Substitutions in an antibody Fv against a Burkholderia thioredoxin domain

The target was a thioredoxin domain-containing protein from the Burkholderia cepacia complex, possibly just one domain of it: MLKVESPAQLSGQVLTASKALLFLTKPGCPESPVVKDRLERIAGRNSSLVIAMADMSRVPGLATVLKVSQSPTVVLFRRGQRISELTGRMTGMQIQALVDSVHW

The starting antibody Fv was: VH: EVQLVESGGDLVKPGGSLKLSCAASRFYFILSRMSWVRQTPDKRLEWVATILHNGSKKYYPDSVKGRFTISRDNAKNTLYLQMSSLRSEDTAMYYCARDLFSDIDYWGQGTSVTVSS VL: DVVMTQTPLSLPVSLGDQASISCRSSQSLTLSNGNSFLHWYLQKPGQSPKVLMYKASNRASGVSDRFSGSGSGTDFTLKISRVEAEDLGVYFCSQTLDIPLTFGAGTKLELK

Modelled complex:
């Protein structure tokens, strides 16, 4: 899983991918370890899927640019387009359904 | 607050060329797709071009393909539109637009292009 | 190309009225996950367009809760619960699902 620590990394490593999931979290979010694990399992089954993680507290203004206020949030990007998202508690099946909802 | 300021609009003759600029500030320009949208004298909106955040892909409608080139300089936070072989139907107000993740969410003030003999 | 059809083209109102604007697309704008790539913009007199609603039903930052968007597939509606003077102008819908990106012709909201 890529760690996004700057806008340049988000731009160059996530938004360039044909398929990407960006996991947005905050310090102390109790759901984050579970969501991270589910994303890694989904990426293992989807070789073309880029998964990345960003701590919104470490990248100033990122939450505002992404229009995300809640942790956890998982955002699906297609070639830099924001397609859909999941916020709060989410299952591996919901994340997989999100990925499967888009024809590539 | 997002700021987009277009410049370079002018009166040109048919067949002429013009380069528009858009200065962007107060947001992470390198995260944004950028678009040009024009408003014709009849007030209709027409998409003109989109460029990905890193410049790797550019998209155009058939009406301008081959005549217009969108480009960006991420070091200068500037978007460009090079227009050539201009026609009277290209007369419009040209807006620079932030296309943040497929949602055009901010438009500049526009720069006016008139193509007339 | 996805054709966007707005009705009405002109909508005369009195202040305080409820207003409703329709946008219809020639193809579905809704993905299997329920998200619709349909957006609404308001252009006030002498100004550039400003985002009002994105993905059919989400209000842009700073937009009054008097505005609501609904619809899916090919049929979408923007409603204003109580029209105020600052709401007057031209409303455009647009789609961003397919290239070319396309806009409706606009609906002019104006005083009777």
């Amino acid at each position: 899983m890529l760690k996004v620590e700057s806008p340049a990394q988000l731009s160059g490593q996530v938004l360039t991918a044909s398929k990407a999931l960006l996991f947005l979290t905050k310090p102390g979010c109790p759901e984050s370890p579970v969501v991270k694990d589910r994303l890694e399992r989904i990426a293992g089954r989807n070789s073309s899927l880029v998964i990345a993680m960003a701590d919104m507290s470490r990248v100033p203004g990122l939450a505002t640019v992404l229009k995300v206020s809640q942790s956890p949030t998982v955002v699906l990007f297609r070639r830099g387009q924001r397609i859909s998202e999941l916020t709060g508690r989410m299952t591996g099946m919901q994340i997989q359904a999100l990925v499967d909802s888009v024809h590539w | 607050e997002v700021q987009l300021v277009e410049s370079g609009g002018d009166l040109v003759k048919p067949g002429g060329s013009l380069k528009l600029s858009c200065a962007a500030s107060r947001f992470y320009f390198i995260l944004s797709r950028m678009s040009w949208v024009r408003q014709t004298p009849d007030k209709r909106l027409e998409w003109v071009a989109t460029i990905l955040h890193n410049g790797s892909k550019k998209y155009y409608p058939d009406s301008v393909k081959g005549r217009f080139t969108i480009s960006r300089d991420n070091a200068k936070n500037t978007l460009y539109l090079q227009m050539s072989s201009l026609r009277s139907e290209d007369t419009a107000m040209y807006y620079c637009a932030r296309d943040l993740f497929s949602d055009i969410d901010y438009w500049g003030q526009g720069t006016s292009v008139t193509v007339s003999s | 190309d996805v054709v966007m059809t707005q009705t009405p083209l002109s909508l005369p109102v009195s202040l305080g009225d409820q207003a409703s604007i329709s946008c219809r697309s020639s193809q579905s704008l809704t993905l299997s996950n329920g998200n619709s790539f349909l957006h609404w913009y308001l252009q006030k007199p002498g100004q550039s367009p400003k985002v009002l609603m994105y993905k059919a039903s989400n209000r842009a930052s700073g937009v009054s809760d008097r505005f609501s968007g609904s619809g899916s597939g090919t049929d979408f509606t923007l409603k204003i619960s109580r029209v105020e003077a600052e709401d007057l102008g031209v409303y455009f819908c647009s789609q961003t699902l397919d290239i070319p990106l396309t806009f409706g012709a606009g609906t002019k909201l104006e005083l009777k």

The modelled site on the target spanned helical residues within P7–T16, G61–L66 and D100–S101, strand residues F77, R78 and Q81–S84, and nearby loops including R79 and G80. It offered hydrophobic side chains alongside polar and basic ones. All structures and binding changes here were computed, not measured.

Numbering is sequential along each chain. Antibody residues are marked VH or VL, and unmarked residues belong to the target. Each mutant was built on and compared with the baseline, the best design up to that point. The first baseline was the starting Fv, which had no reliable pose on the target.

Mutant 1. VL L97Y, in CDR-L3, was predicted to leave binding about as it was. Neither leucine nor the larger, aromatic tyrosine gave a dependable pose, so there were no contacts to compare. The baseline stayed.

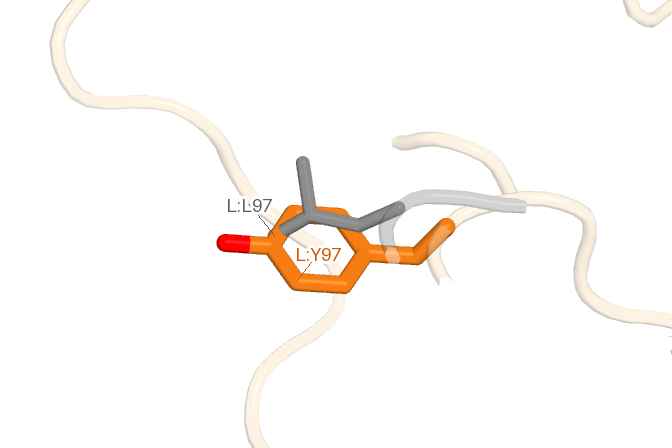
VL L97Y, with no target residue near enough to draw; close-ups show the old side chain in gray, the new in orange and target residues in blue. Dashes in these pictures mark polar contacts in a single prediction; some don't hold up in repeat predictions, and the text doesn't count them.

Mutant 2. VH F101R, in CDR-H3, was flagged by the prediction as probably looser than the baseline and was dropped. It exchanged an aromatic ring for a flexible, positively charged chain. Hydrophobic surface may have mattered here, but both poses were too uncertain to show it.

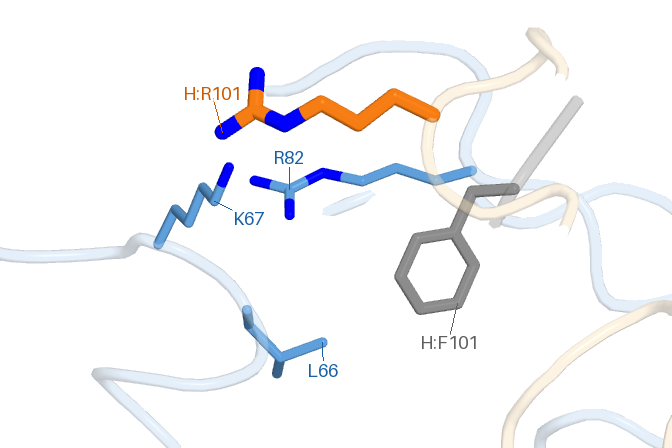
VH F101R with target L66, K67 and R82, the old binder laid onto the new pose.

Mutant 3. With VL L97I, modelled binding moved downward, and leucine stayed. Isoleucine is about as hydrophobic but branches closer to the backbone. Without a settled pose, the loss had no structural explanation.

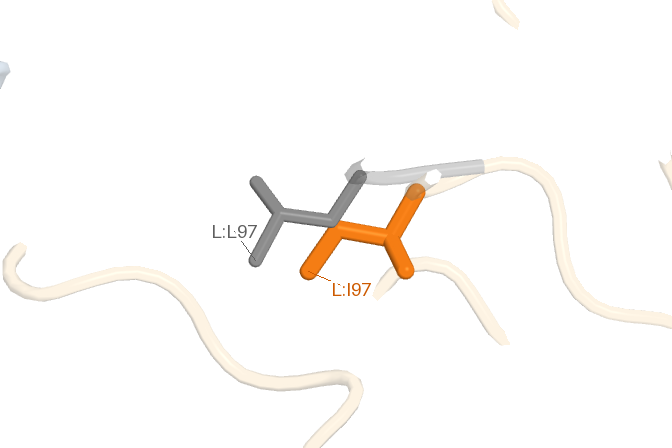
VL L97I, with no target residue near enough to draw.

Mutant 4. The predicted effect of VH L31N, in CDR-H1, was to weaken binding, so it was set aside. A polar amide replaced a hydrocarbon side chain, which could be costly at a buried position, though the docking remained unresolved.

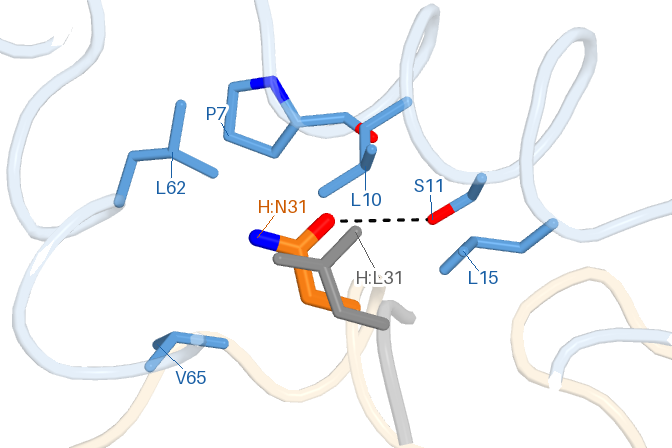
VH L31N among target P7, L10, S11, L15, L62 and V65.

Mutant 5. VH L100R, in CDR-H3, was modelled as probably looser than the baseline and was not kept. Arginine may have been a poor match for a site with basic residues of its own, but no trustworthy contacts were available to test that idea.

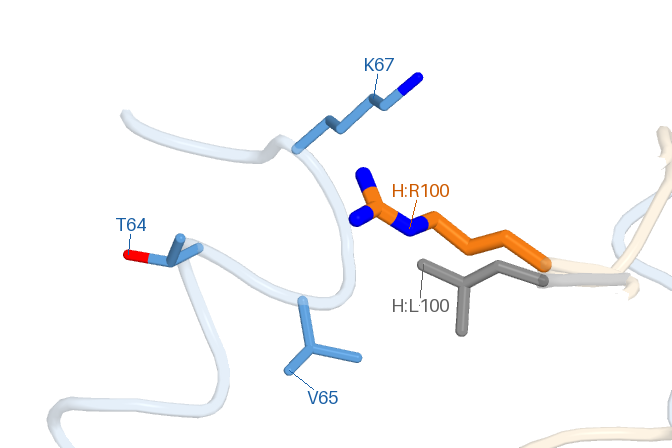
VH L100R near target T64, V65 and K67.

Mutant 6. After VH L31T, computed binding fell below the baseline, which stayed. The pose was still undetermined. Both polar replacements at this position had now lost ground, suggesting that leucine's hydrophobic bulk was useful.

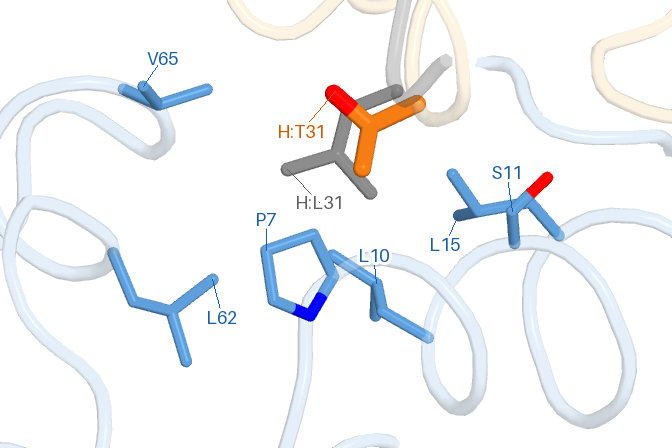
VH L31T among target P7, L10, S11, L15, L62 and V65.

Mutant 7. VL K55I, in CDR-L2, left predicted binding essentially unchanged and was not adopted. Trading a positive charge for a branched hydrophobic group did nothing to settle the pose.

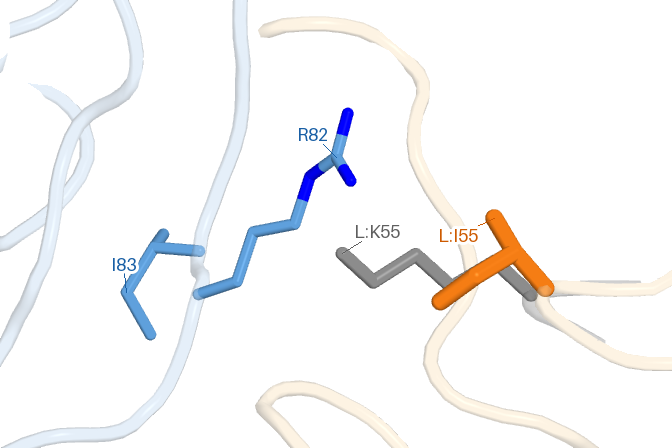
VL K55I beside target R82 and I83.

Mutant 8. VH F101Q was predicted to bind more loosely than the baseline and was discarded. Again no contacts could be assigned. Neutral glutamine lost ground as arginine had, which pointed to the missing ring more than to the added charge.

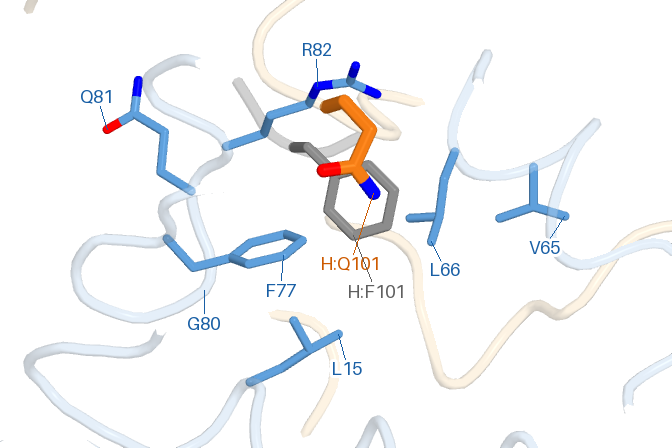
VH F101Q with target L15, V65, L66, F77 and R82.

Mutant 9. With VH D103G, in CDR-H3, modelled binding rose sharply, and this mutant became the baseline. The Fv now took a definite pose, yet the glycine made no consistent contact with the target. Its effect was presumably indirect: removing the carboxylate, or allowing backbone angles that aspartate disfavors, may have let the loop fit the site.

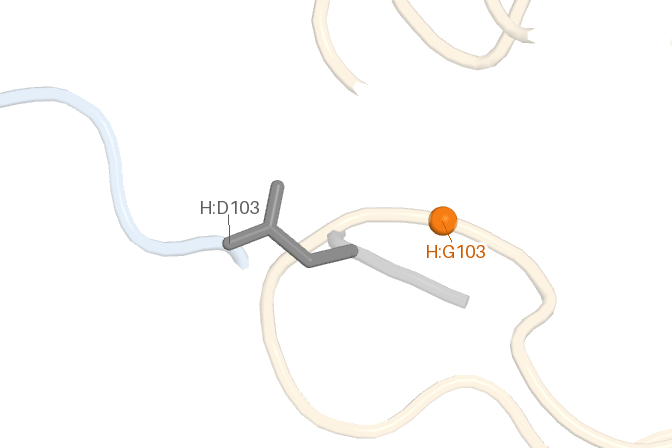
VH D103G, with no target residue near enough to draw.

Mutant 10. VH R33N, in CDR-H1, was predicted to weaken binding greatly and was rejected. The arginine had only grazed target R79 and Q81, but with asparagine the pose became unreliable again. Such light contacts did not account for so large a loss.

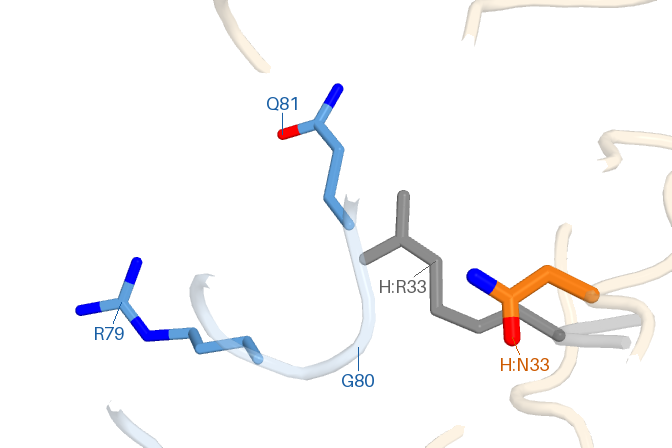
VH R33N near target R79, G80 and Q81.

Mutant 11. VH R33G was flagged by the prediction as probably far looser than the baseline and was also rejected. Removing the side chain cost the defined pose, just as shortening it had. Arginine's reach or charge seemed to matter, perhaps by supporting neighboring loops as well as touching the target.

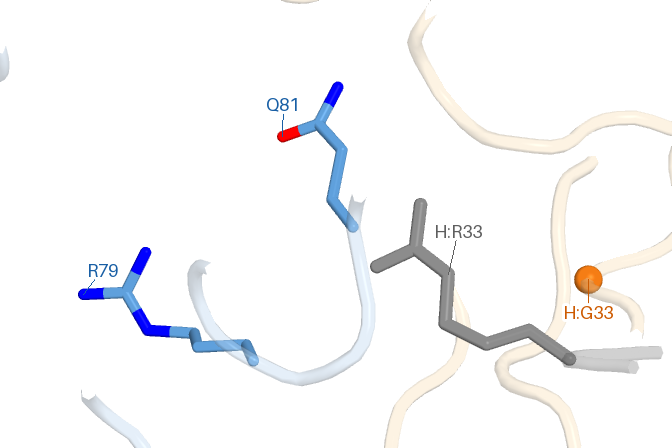
VH R33G near target R79 and Q81.

Mutant 12. After VL L97N, computed binding moved neither up nor down, and the baseline stayed. Leucine and asparagine both merely brushed target R78, while VH R33 gained packing against Q81 to no evident benefit. The VL 97 side chain appeared peripheral, consistent with the tyrosine result, although the isoleucine loss remained unexplained.

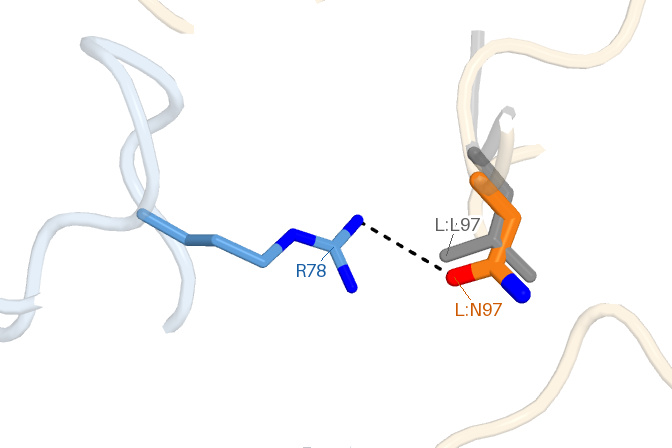
VL L97N beside target R78.

Mutant 13. VL S32T, in CDR-L1, made no clear difference to predicted binding and was not carried forward. Serine had hydrogen-bonded to the backbone of target S101, whereas threonine only skimmed D100 and S101. That bond apparently contributed little, as is common where water can supply an alternative partner.

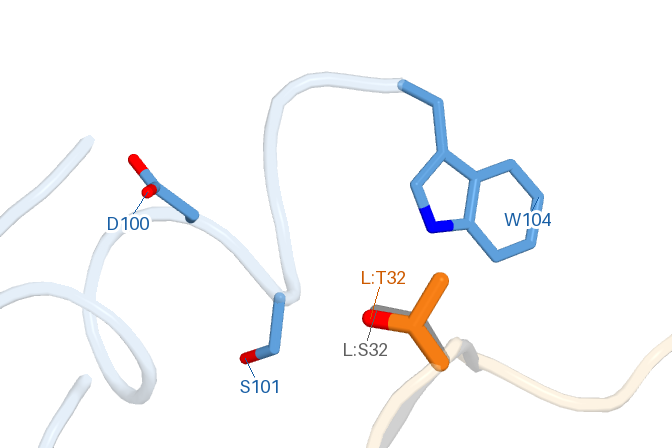
VL S32T near target D100, S101 and W104.

Mutant 14. VH Y28R, in CDR-H1, was expected to bind far more loosely than the baseline, so tyrosine stayed. Its ring had rested against target P7 and V65, and with arginine no dependable pose remained. A flat aromatic face probably suited these nonpolar residues much better than a mobile, charged chain.

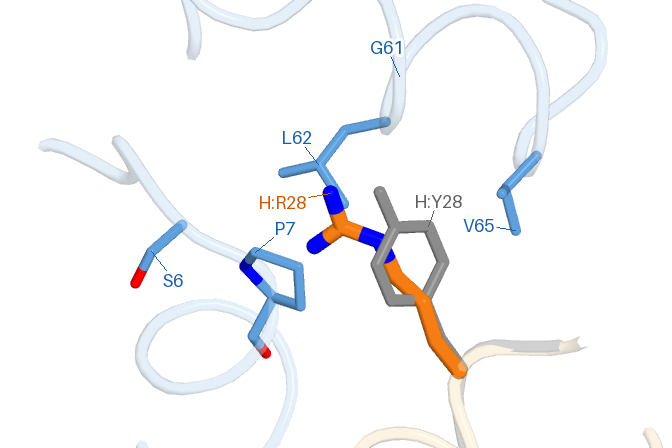
VH Y28R with target P7, G61, L62 and V65, the variant laid onto the earlier design's pose.

Mutant 15. With VH H53S, in CDR-H2, modelled binding moved upward, making this the new baseline. Histidine had packed against target L15; serine instead hydrogen-bonded to both the backbone and the side chain of S11. VH L52 gained packing against T16 and R79, and VH N54 against G12, while VH I30 lost its packing against S11. The smaller residue probably let the loop sit closer to the helix while supplying a well-placed hydroxyl.

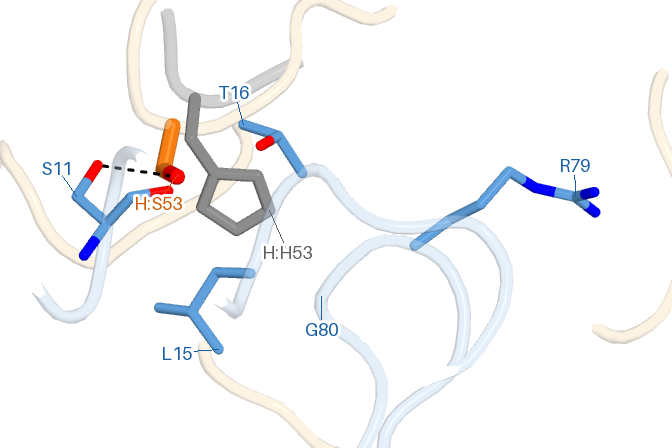
VH H53S with target S11, L15, T16, R79 and G80.

Mutant 16. VL L31W, in CDR-L1, was predicted to leave binding roughly where it was and was not retained. Leucine had packed against target V102. Tryptophan kept that contact, extended to I83 and S101 and hydrogen-bonded to S101, but VL N33 lost its packing against S101. The large ring may have partly taken over its neighbor's role, so broader contact brought no net gain.

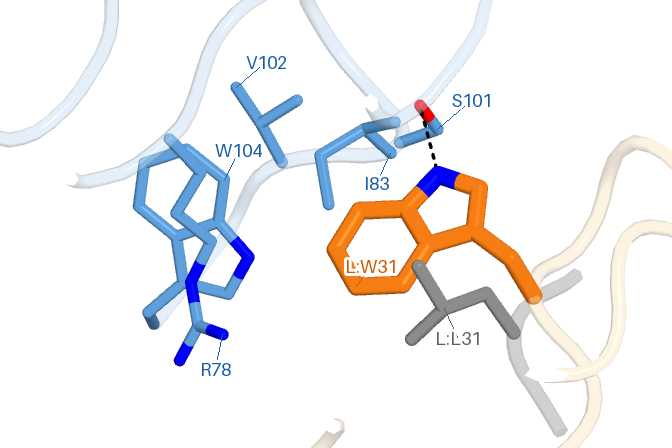
VL L31W with target R78, I83, S101, V102 and W104.

Mutant 17. VH S102D, in CDR-H3, was flagged by the prediction as probably tighter than the baseline and replaced it. Serine had made no lasting target contact, whereas aspartate packed against R82 and formed a salt bridge with it. VH L100 also gained packing against V65. The positive VL K55 now lay close to R82, a potential repulsion that the new carboxylate may have helped offset.

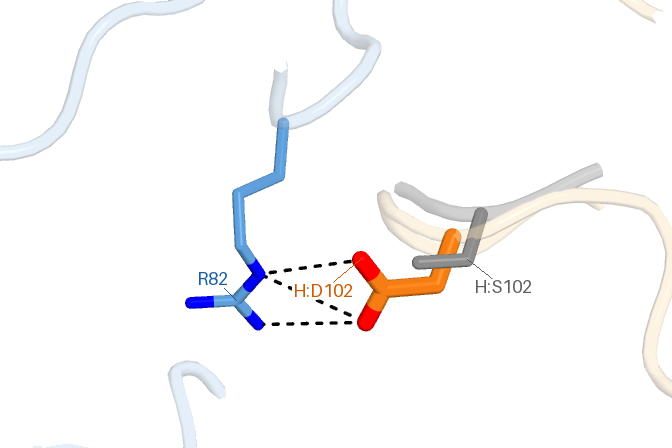
VH S102D beside target R82.

Mutant 18. After VH F101L, computed binding dropped steeply, and phenylalanine stayed. The ring had packed against target L15, V65, L66 and F77. Leucine kept L66, F77 and the backbone-to-backbone hydrogen bond with R82, and also packed against R82, but no longer reached L15 or V65. Together with the arginine and glutamine results, this suggested that the pocket needed the ring's size and shape as well as its hydrophobicity.

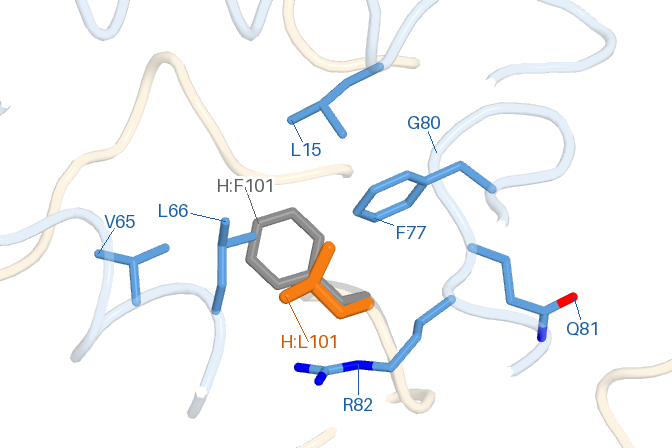
VH F101L with target L15, V65, L66, F77 and R82.

The best design was mutant 17, carrying VH H53S+S102D+D103G. It had a confidently modelled interface and was predicted to bind far better than the starting Fv. Its sequence was: VH: EVQLVESGGDLVKPGGSLKLSCAASRFYFILSRMSWVRQTPDKRLEWVATILSNGSKKYYPDSVKGRFTISRDNAKNTLYLQMSSLRSEDTAMYYCARDLFDGIDYWGQGTSVTVSS VL: DVVMTQTPLSLPVSLGDQASISCRSSQSLTLSNGNSFLHWYLQKPGQSPKVLMYKASNRASGVSDRFSGSGSGTDFTLKISRVEAEDLGVYFCSQTLDIPLTFGAGTKLELK

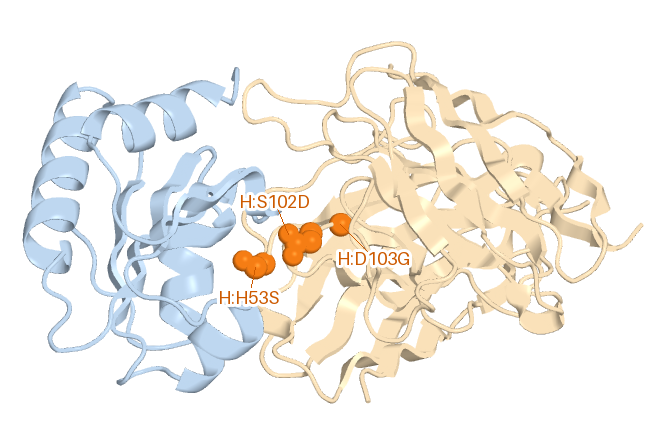
The final complex, with the target in pale blue, the Fv in pale orange and side chains that differ from the start as orange spheres.

The predictions favored a hydrophobic core supplied by VH. Phenylalanine at VH 101 spanned target L15, V65, L66 and F77, and tyrosine at VH 28 covered P7 and V65. In the final model, leucine at VH 31 lay against P7, L10, S11 and L15, and leucine at VH 100 against V65, which plausibly explained the early losses at those positions.

Around that core, they favored a small hydroxyl at VH 53 for target S11, an acidic side chain at VH 102 for R82, and glycine over aspartate at VH 103. Arginine was preferred at VH 33, where it finally hydrogen-bonded to the backbone of R79. VL added hydrogen bonds along R78 and Q81–S84, but none of the substitutions tried in that chain improved predicted binding.

The changes to avoid, by these predictions, were polar or charged residues in the hydrophobic core, leucine in place of the VH 101 ring, a shorter side chain at VH 33, and isoleucine at VL 97.